Mutating a VHH at the Lys61 Site of a Bacterial Acylphosphatase

A single lysine, on a helix of the target, stands at the center of this site. Its long side chain can pack against nonpolar groups, and its positive charge can pair with an acid or accept a polar neighbor. A binder that covers it must therefore satisfy two kinds of chemistry at once. The target is a bacterial acylphosphatase, a small enzyme that hydrolyzes acyl phosphates. The binder is a nanobody, the single variable domain of a heavy-chain antibody.

Target sequence: MPSIKRIHLIIHGIVQGVNFRFSTRQKALSLGLKGWVRNKKDGSVEAVAEGSEEAISEFIKWCNIGPEMANVTKVQIKEVTASSMLGKFSIEF

Starting nanobody sequence: QVQLQESGGGLVQAGGSLRLSCAASGSIPSNAAAGWYRQAPGKQREFVAISANGSGFYAGSVKGRFTISRDNAKNTVYLQMNSLEPEDTAVYYCNVFIGLNEYWGQGTQVTVSA

Structure prediction before any mutation:
Amino acid sequence: MPSIKRIHLIIHGIVQGVNFRFSTRQKALSLGLKGWVRNKKDGSVEAVAEGSEEAISEFIKWCNIGPEMANVTKVQIKEVTASSMLGKFSIEF
Amino acid sequence: QVQLQESGGGLVQAGGSLRLSCAASGSIPSNAAAGWYRQAPGKQREFVAISANGSGFYAGSVKGRFTISRDNAKNTVYLQMNSLEPEDTAVYYCNVFIGLNEYWGQGTQVTVSA
Repeated sequence: MPSIKRIHLIIHGIVQGVNFRFSTRQKALSLGLKGWVRNKKDGSVEAVAEGSEEAISEFIKWCNIGPEMANVTKVQIKEVTASSMLGKFSIEF
Repeated sequence: QVQLQESGGGLVQAGGSLRLSCAASGSIPSNAAAGWYRQAPGKQREFVAISANGSGFYAGSVKGRFTISRDNAKNTVYLQMNSLEPEDTAVYYCNVFIGLNEYWGQGTQVTVSA
């Protein structure tokens, strides 16, 4: 069975108000990833993604770019082993 | 426009170490994702490691043994491979994603003998 991994991401830059969360959900769904994305008070975007190593690698590539209006300056990633179940990739508020 | 060239491959005994380098012909933006993939004969290319701004994500088969890093001043991405096993034998390719463009090197052979 393919290895299932979960990562936590913090995405910095001009990333709020530029359709980042919607675009992130669309990309994650296209990759079959579970998880969520939300805006943080400090202006960053936070995401959790779960799936195959290959899908996660493609998601990380995309998060470093973002949608056309975004300017991503830093992406922090950490592999996590949370016990909670994740559903279909969603936007959280 | 960017060309990538891997180097540092070769023959090594199991348990040994190698450091692969991937030199770019032009600037790699600091926020560009860079990674390593490998392909053994008769197998599909598989993910090895990806770096995003100092953070790394690794395939389970290499985690703890391999470390991806980069030197932005030299436009070079590295893969430090420790505790090599015969199953690590493959052609290793570096990959950089700049904007919407994906760039690949031509590969460097790593052969790990028992």

Residues are numbered sequentially along each chain, so the nanobody numbers do not follow a standard antibody scheme. The structures and the changes in binding described here all come from a computational model that judges predicted interfaces; none has been measured.

The lysine is Lys61 of the target. In the starting design, the nanobody's Glu102 forms a salt bridge with it, Tyr37 and Asn95 hydrogen-bond to it, and Ala33, Ile50 and Phe97 pack against it. Beside this cluster, the nanobody's second loop, CDR2, reaches over a greasy patch formed by target residues Ile7, Ile56 and Ile60, and then runs along the target strand that holds Val75 and Ile77. Each candidate below changes the running best, which at the outset is the starting design, and is compared with it.

The first candidate carries I50G. Ile50 lies in CDR2 of the nanobody, where its side chain packs on Ile60 and Lys61 of the target. The variant is scored against the running best, and its predicted binding is judged far worse, so the starting design is kept. The model finds no reliable placement for the mutated complex, so no new contacts can be read. Glycine has no side chain, and the loss of nonpolar packing is a likely reason.

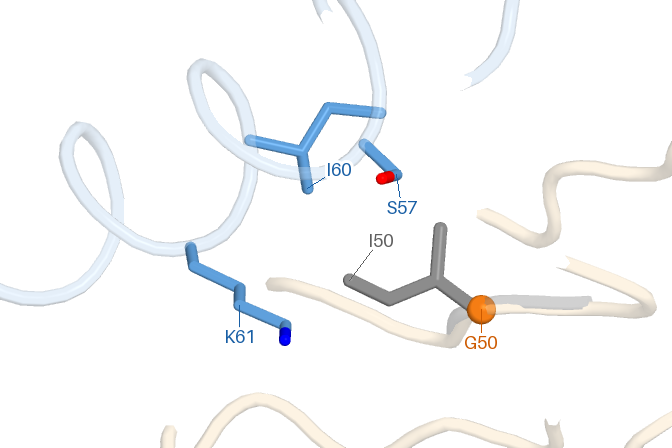
I50G laid onto the earlier design's pose, with the old side chain in gray, the new residue in orange, and target residues Ser57, Ile60 and Lys61 in blue. Dashes in these pictures mark polar contacts in a single prediction; a bond that most other predictions lack is treated as absent in the text.

The next candidate is F57Y, further along CDR2. Phe57 packs on a broad group of target residues: Lys5, Ile7, Glu53, Ile56 and Ile60. With F57Y in place, the complex is predicted to be less stable, and the running best does not change. Tyr57 still packs on Ile7, Ile56 and Ile60 but no longer on Lys5 or Glu53. The ring is retained, so the added polar hydroxyl is probably what suits this largely nonpolar patch poorly.

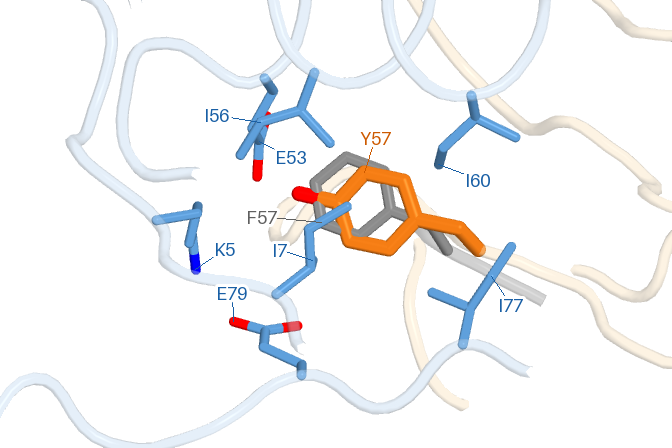
F57Y, with target residues Lys5, Ile7, Glu53, Ile56, Ile60, Ile77 and Glu79 drawn.

A33Q moves to CDR1, the nanobody's first loop. Ala33 is small and packs on Lys61 of the target. As for A33Q, the nanobody is predicted to end up binding far worse, and the mutation is dropped. The model does not settle on a dependable arrangement, so the glutamine's contacts remain unknown. A plausible reason is that a longer, polar side chain is hard to fit where a small nonpolar one had been.

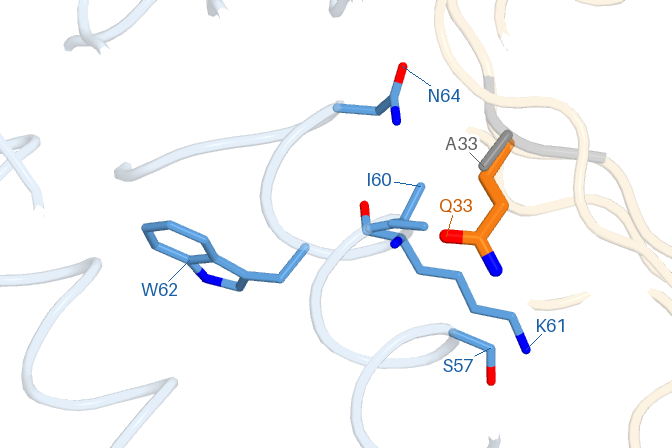
A33Q laid onto the earlier design's pose, with target residues Ser57, Ile60, Lys61, Trp62 and Asn64 drawn.

N53Q returns to CDR2. The side chain of Asn53 hydrogen-bonds to the backbone of Thr73 on the target. The mutation is predicted to be neutral for binding, or close to it, and the starting design stays in place. Gln53 makes only slight contact with Thr73, Lys74 and Val75, and the hydrogen bond is no longer seen. The contacts alone do not explain why losing it costs so little; the two side chains do share the same amide group and differ only in length.

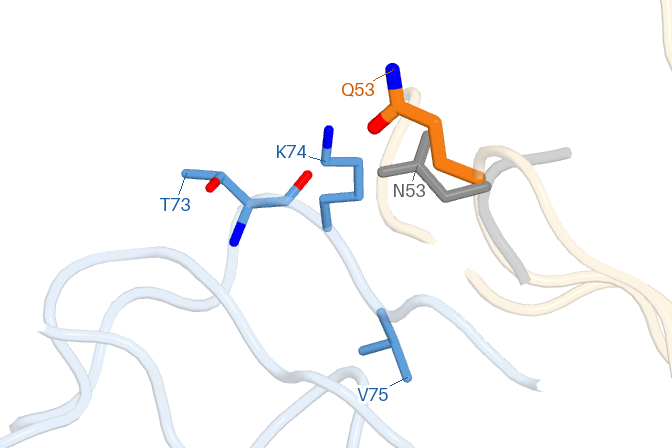
N53Q, with target residues Thr73, Lys74 and Val75 drawn.

I50Q takes up position 50 again, where Ile50 packs on target residues Ile60 and Lys61. Binding to the target after this mutation is predicted to be much reduced, and the candidate is set aside. Once more the model offers no trustworthy pose from which to read contacts. Glutamine is similar in length to isoleucine but polar, so the likely difficulty is that an amide replaces a nonpolar group in a packed position.

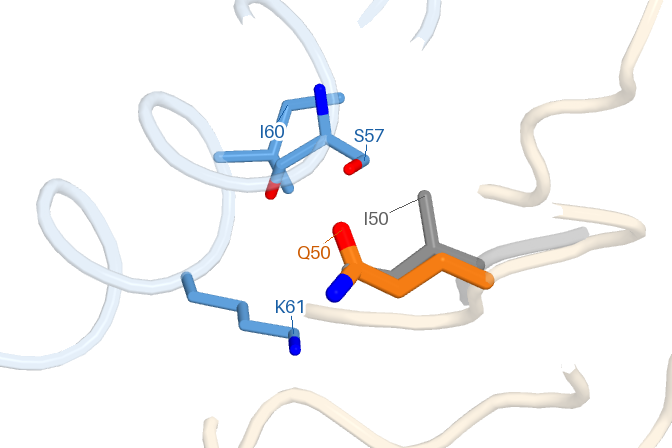
I50Q laid onto the earlier design's pose, with target residues Ser57, Ile60 and Lys61 drawn.

I50Y asks whether a large aromatic side chain can do the work of Ile50, which is still packed on Ile60 and Lys61 of the target. Provided I50Y is present, the nanobody's hold on the target is expected to loosen greatly, and the running best is unchanged. The predicted complex is too uncertain to give contacts for Tyr50. Tyrosine is much bulkier than isoleucine and carries a hydroxyl, and its size is the likelier obstacle.

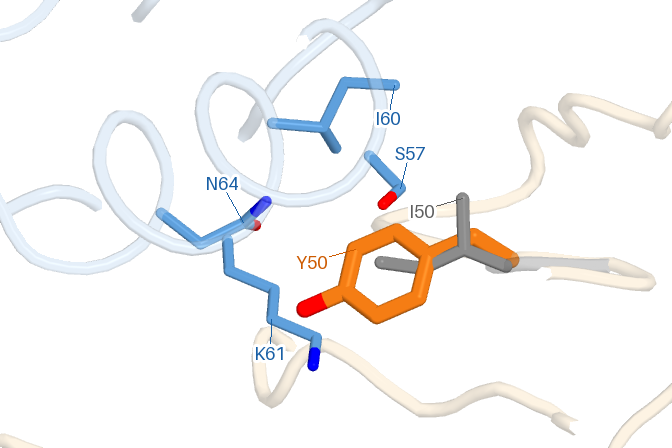
I50Y, with target residues Ser57, Ile60, Lys61 and Asn64 drawn.

F57D places an acid where Phe57 packs on target residues Lys5, Ile7, Glu53, Ile56 and Ile60. The variant's predicted binding is judged far worse than that of the running best, which is kept. No interface is predicted with enough confidence to describe what Asp57 touches. The probable reason is that a short, charged side chain cannot replace nonpolar packing against the isoleucines, even with a lysine nearby.

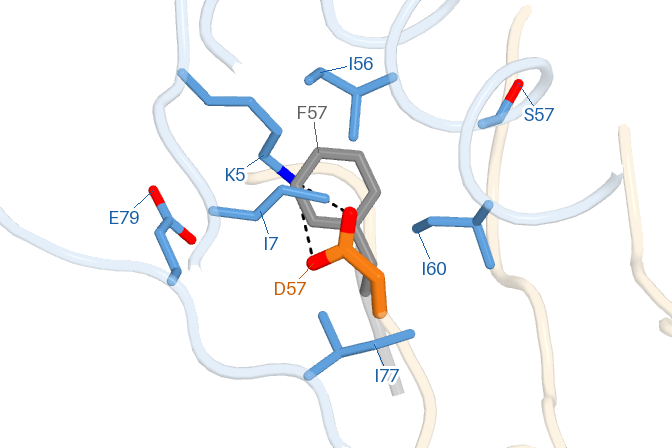
F57D, with target residues Lys5, Ile7, Ile56, Ser57, Ile60, Ile77 and Glu79 drawn.

F57L keeps position 57 nonpolar but gives up the aromatic ring. The Phe57 it replaces packs on Lys5, Ile7, Glu53, Ile56 and Ile60 of the target. Following F57L, the complex is predicted to be about equally stable, and the starting design remains the running best. Leu57 packs on Lys5, Ile7, Ile60 and Glu79, while the backbone of the neighboring Tyr58 gains a hydrogen bond to Lys5. Leucine is also nonpolar, which probably lets it stand in for the ring.

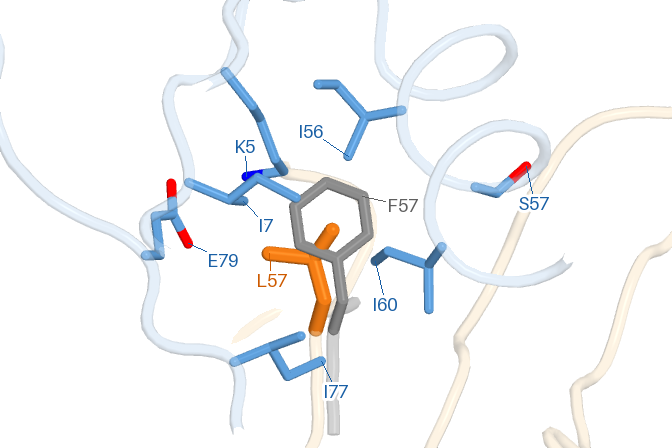
F57L in the starting design, with target residues Lys5, Ile7, Ile56, Ser57, Ile60, Ile77 and Glu79 drawn.

I50V trims the side chain at position 50 by one carbon. Ile50 packs on Ile60 and Lys61 of the target. As for this mutation, the nanobody is predicted to bind about as well as before, so the running best stands. Val50 packs on Ser57 as well as Ile60 and Lys61, and Ser55 of the nanobody now packs on Gln76 of the target. Valine is branched and nonpolar like isoleucine, which would account for the tolerance.

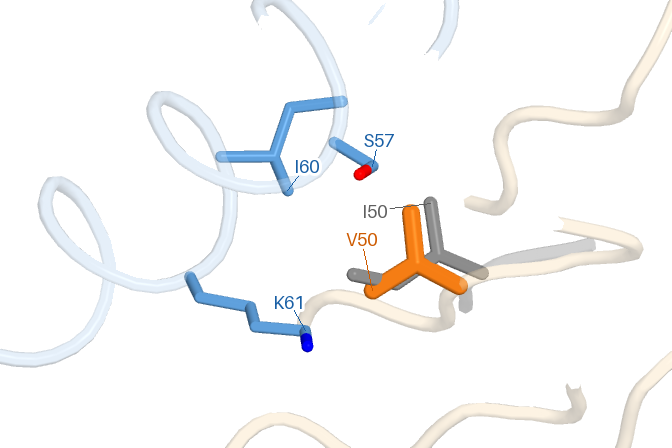
I50V, with target residues Ser57, Ile60 and Lys61 drawn.

N95D turns to CDR3, the nanobody's third loop, where Asn95 hydrogen-bonds to Lys61 of the target. The mutation is predicted to be roughly neutral for binding and is not carried forward. Asp95 forms a salt bridge with Lys61 in place of the hydrogen bond, and Ser55 again packs on Gln76. A full charge might be expected to help, but Lys61 is already paired with the nanobody's Glu102, so a second acid may add little.

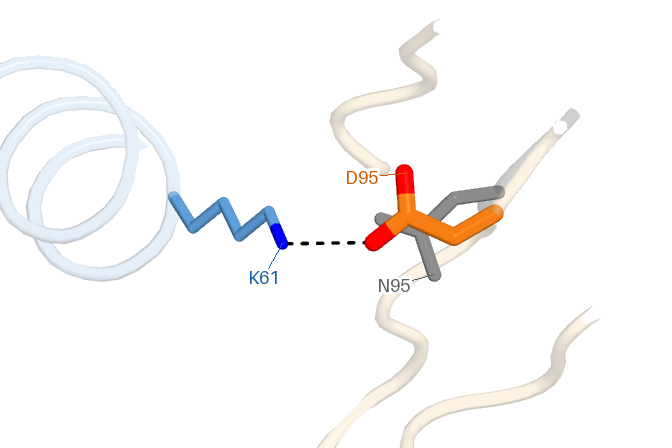
N95D, with target residue Lys61 drawn.

A52T lies in CDR2, between positions already examined. Ala52 makes only slight contact with target residues Ile60, Asn64, Val75 and Ile77. Binding to the target is predicted to improve, and A52T becomes part of the running best. Thr52 packs on Asn64 and Ile77, and its side chain hydrogen-bonds to the backbone of Val75. Ser55 also packs on Gln76, as it does in the two preceding candidates. The likely gain comes from threonine itself, which adds both a methyl group and a hydroxyl while remaining small.

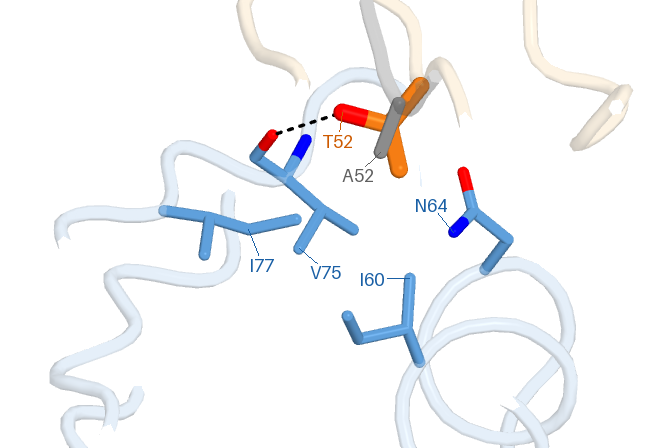
A52T, with target residues Ile60, Asn64, Val75 and Ile77 drawn.

A33V, now tested alongside Thr52, enlarges the small CDR1 residue that packs on Lys61 of the target. Provided A33V is present, the nanobody's hold is expected to stay about the same, and the running best keeps Ala33. Val33 packs on Asn64 in addition to Lys61, and Ile50 gains packing on Ser57. The modest increase in nonpolar bulk is evidently accommodated in the model, but the extra contacts bring no clear predicted benefit.

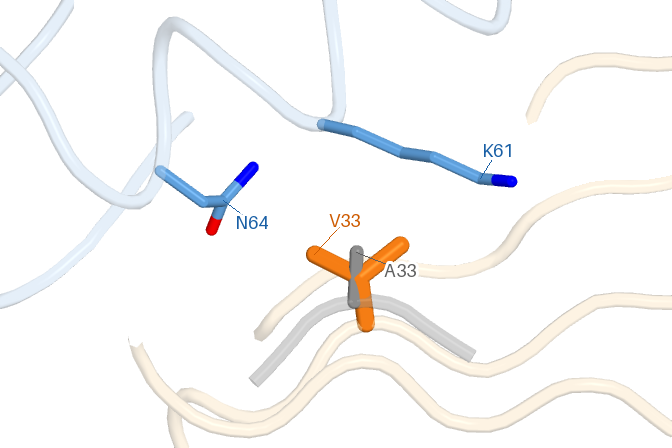
A33V, with target residues Lys61 and Asn64 drawn.

Y58E concerns the CDR2 residue next to Phe57. The side chain of Tyr58 only grazes Glu53 of the target. The candidate is scored against the running best, and its predicted binding is judged about equivalent, so Tyr58 is kept. Glu58 has no steady contact with the target. Because the tyrosine contributed so little contact, there was probably not much to lose.

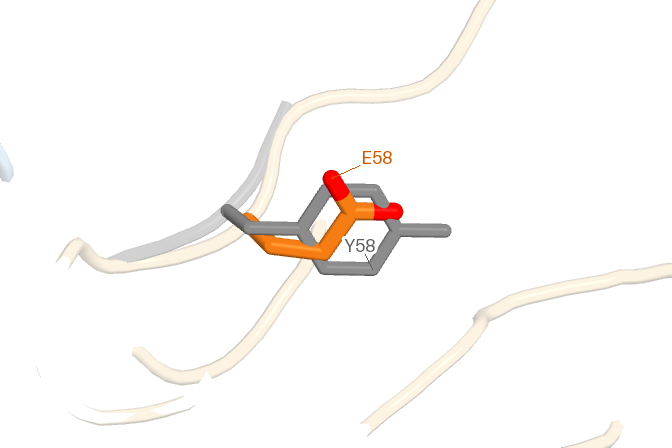
Y58E, with no target residue close enough to be drawn.

T52M replaces the newly adopted Thr52, which packs on Asn64 and Ile77 of the target and hydrogen-bonds through its side chain to the backbone of Val75. Following T52M, the complex is predicted to be far less stable, and Thr52 stays. Met52 packs on more residues, namely Ile60, Asn64, Val75 and Ile77, but the hydrogen bond is gone, and Phe97 of the nanobody no longer packs on Lys61. More contact is thus not the same as better binding. Methionine is longer and has no hydroxyl, and either difference could contribute.

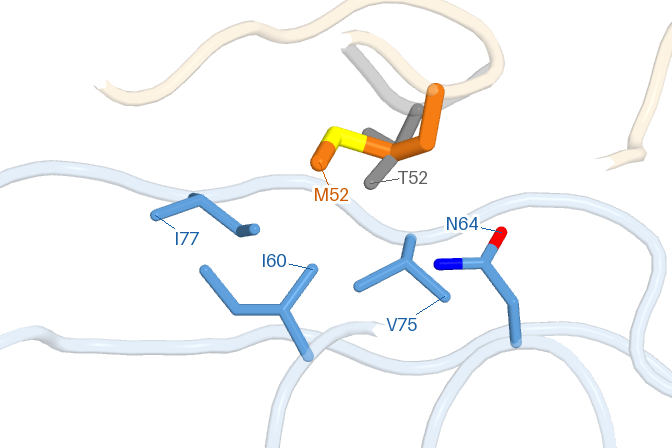
T52M, with target residues Ile60, Asn64, Val75 and Ile77 drawn.

F57L is tried again, this time with Thr52 present. Phe57 still packs on target residues Lys5, Ile7, Glu53, Ile56 and Ile60. The mutation is now predicted to be stabilizing for binding, and the running best becomes A52T+F57L. Leu57 packs on Lys5, Ile7 and Ile60, and the backbone of Tyr58 hydrogen-bonds to Lys5, much as when F57L was made in the starting design. The contacts do not show why the same change is more favorable here; a dependence on Thr52 is possible but not established.

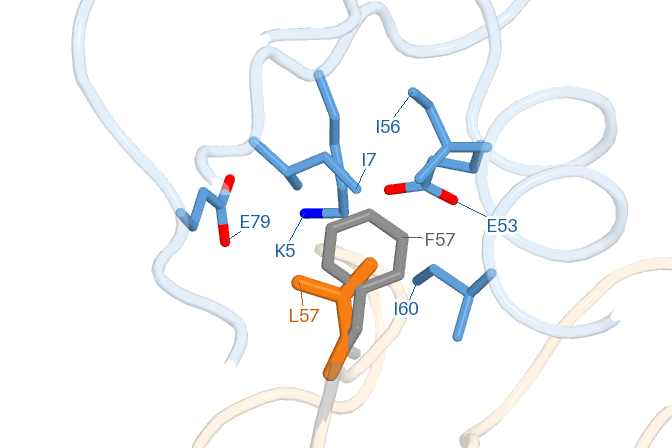
F57L alongside Thr52, with target residues Lys5, Ile7, Glu53, Ile56, Ile60 and Glu79 drawn.

S55E lengthens and charges a CDR2 residue that packs on Gln76 and Ile77 of the target and hydrogen-bonds through its side chain to the backbone of Ile77. As for S55E, the nanobody is predicted to end up binding worse, and Ser55 is retained. Glu55 keeps all of these contacts, so the loss is not at position 55 itself. Phe47 gains packing on Glu53 and Glu54, and Ile50 on Ser57, but Thr52 loses its hydrogen bond to the backbone of Val75 and its packing there, and Asn53 loses its hydrogen bond to the backbone of Thr73. The larger, charged side chain may disturb its neighbors.

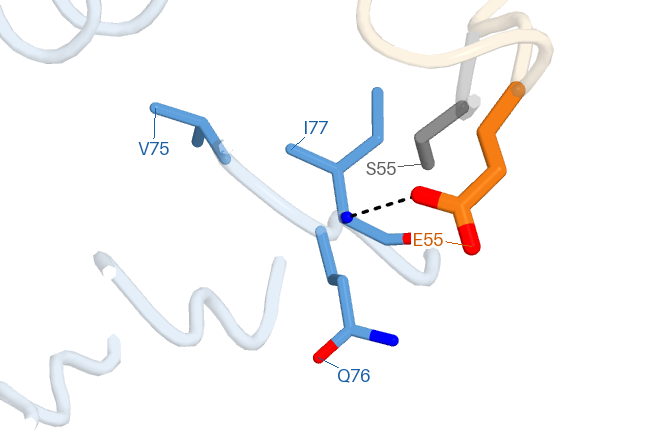
S55E, with target residues Val75, Gln76 and Ile77 drawn.

T52Y tests a large aromatic residue at position 52. In the running best, Thr52 packs on Val75 of the target and its side chain hydrogen-bonds to the Val75 backbone. Binding after T52Y is predicted to be much reduced, and the mutation is rejected. The model gives no pose firm enough to show where Tyr52 goes. Tyrosine does have a hydroxyl, so polarity alone is not the issue; its bulk is the more likely one.

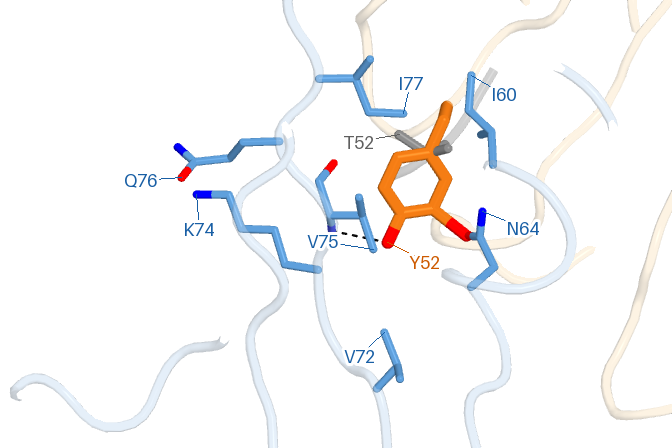
T52Y, with target residues Ile60, Asn64, Val72, Lys74, Val75, Gln76 and Ile77 drawn.

N53E puts an acid at position 53. Asn53 hydrogen-bonds through its side chain to the backbone of Thr73 and packs on Lys74, both on the target. The mutation is predicted to be strongly destabilizing for binding, and the running best is unchanged. Glu53 of the nanobody has only slight contact with Thr73, Lys74 and Val75. Packing also disappears between Asn31 and Thr73, Thr52 and Val75, and Ser55 and Gln76. Glutamine, of similar length but uncharged, was tolerated here in the starting design, so the negative charge is a likely cause, even though a lysine is close by.

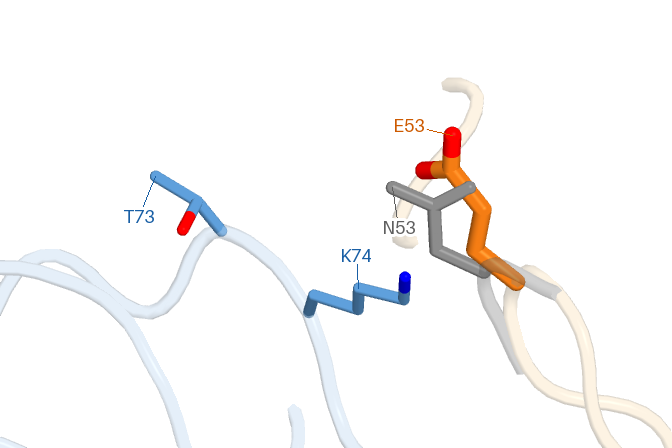
N53E, with target residues Thr73 and Lys74 drawn.

L100R goes to CDR3, where Leu100 barely reaches Ile65 of the target. Provided L100R is present, the nanobody's hold on the target is expected to tighten, and the mutation joins the running best. Arg100 packs on Ile65, and its side chain hydrogen-bonds to the backbone of Gly66 and Pro67. Elsewhere, Leu57 gains packing on Ile77. Arginine is long and rich in hydrogen-bonding groups, which probably lets it use a stretch of exposed backbone that leucine could not.

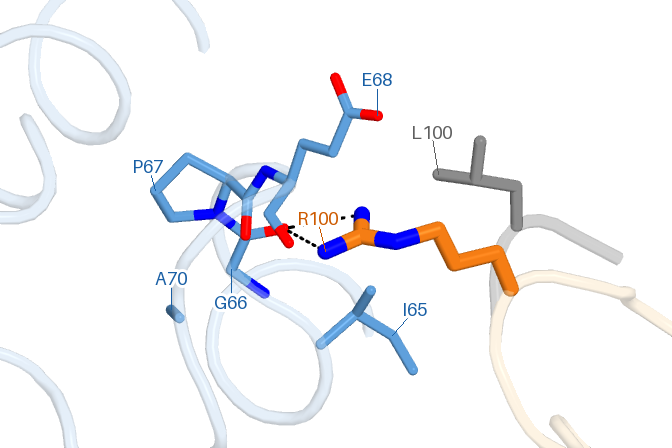
L100R, with target residues Ile65, Gly66, Pro67, Glu68 and Ala70 drawn.

The best design overall is therefore A52T+F57L+L100R, and its predicted binding is far better than that of the starting nanobody.

Final nanobody sequence: QVQLQESGGGLVQAGGSLRLSCAASGSIPSNAAAGWYRQAPGKQREFVAISTNGSGLYAGSVKGRFTISRDNAKNTVYLQMNSLEPEDTAVYYCNVFIGRNEYWGQGTQVTVSA

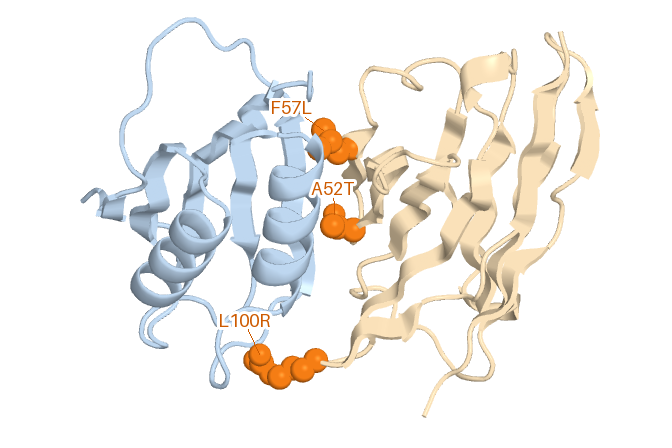
The whole final complex, with the target in pale blue, the nanobody in pale orange, and the side chains that differ from the starting design as orange spheres.

What the predictions favor at this site is a binder that surrounds Lys61 of the target without crowding it. In the final model, Glu102 forms a salt bridge with Lys61, Tyr37 and Asn95 hydrogen-bond to it, and Ile50 and Phe97 pack on it. Another acid at position 95 brings no clear gain. Position 50 calls for a branched, nonpolar side chain of moderate size: isoleucine and valine are about equal, while glycine, glutamine and tyrosine are all predicted to be far worse. Position 33 accepts alanine or valine but not glutamine.

The greasy patch around Ile7 and Ile60 favors a nonpolar residue at position 57. Leucine is at least as good as phenylalanine, and better when Thr52 is present; the hydroxyl of tyrosine is unfavorable, and the charge of aspartate much more so.

Along the target strand, the predictions favor small side chains that can hydrogen-bond to the backbone. Threonine at position 52 does this at Val75, whereas methionine and tyrosine there are strongly disfavored. Serine at position 55 does it at Ile77, and glutamate is worse. Asparagine at position 53 does it at Thr73; glutamine is tolerated there, but glutamate is not. At the far edge, a long side chain at position 100 that can hydrogen-bond to the backbone of Gly66 and Pro67, as arginine does, is favored over leucine.

The things to avoid are bulk at position 52, polar groups in the nonpolar packing positions, and acids in the part of CDR2 that faces the target. Position 58 is an exception, since its side chain matters little in the model. Two pairs of like charges also remain in the final design, the nanobody's Glu46 near Glu54 of the target and its Glu102 near Glu58. Neither was tested by mutation, and Glu102 also holds Lys61, so any change there would put a central contact at risk.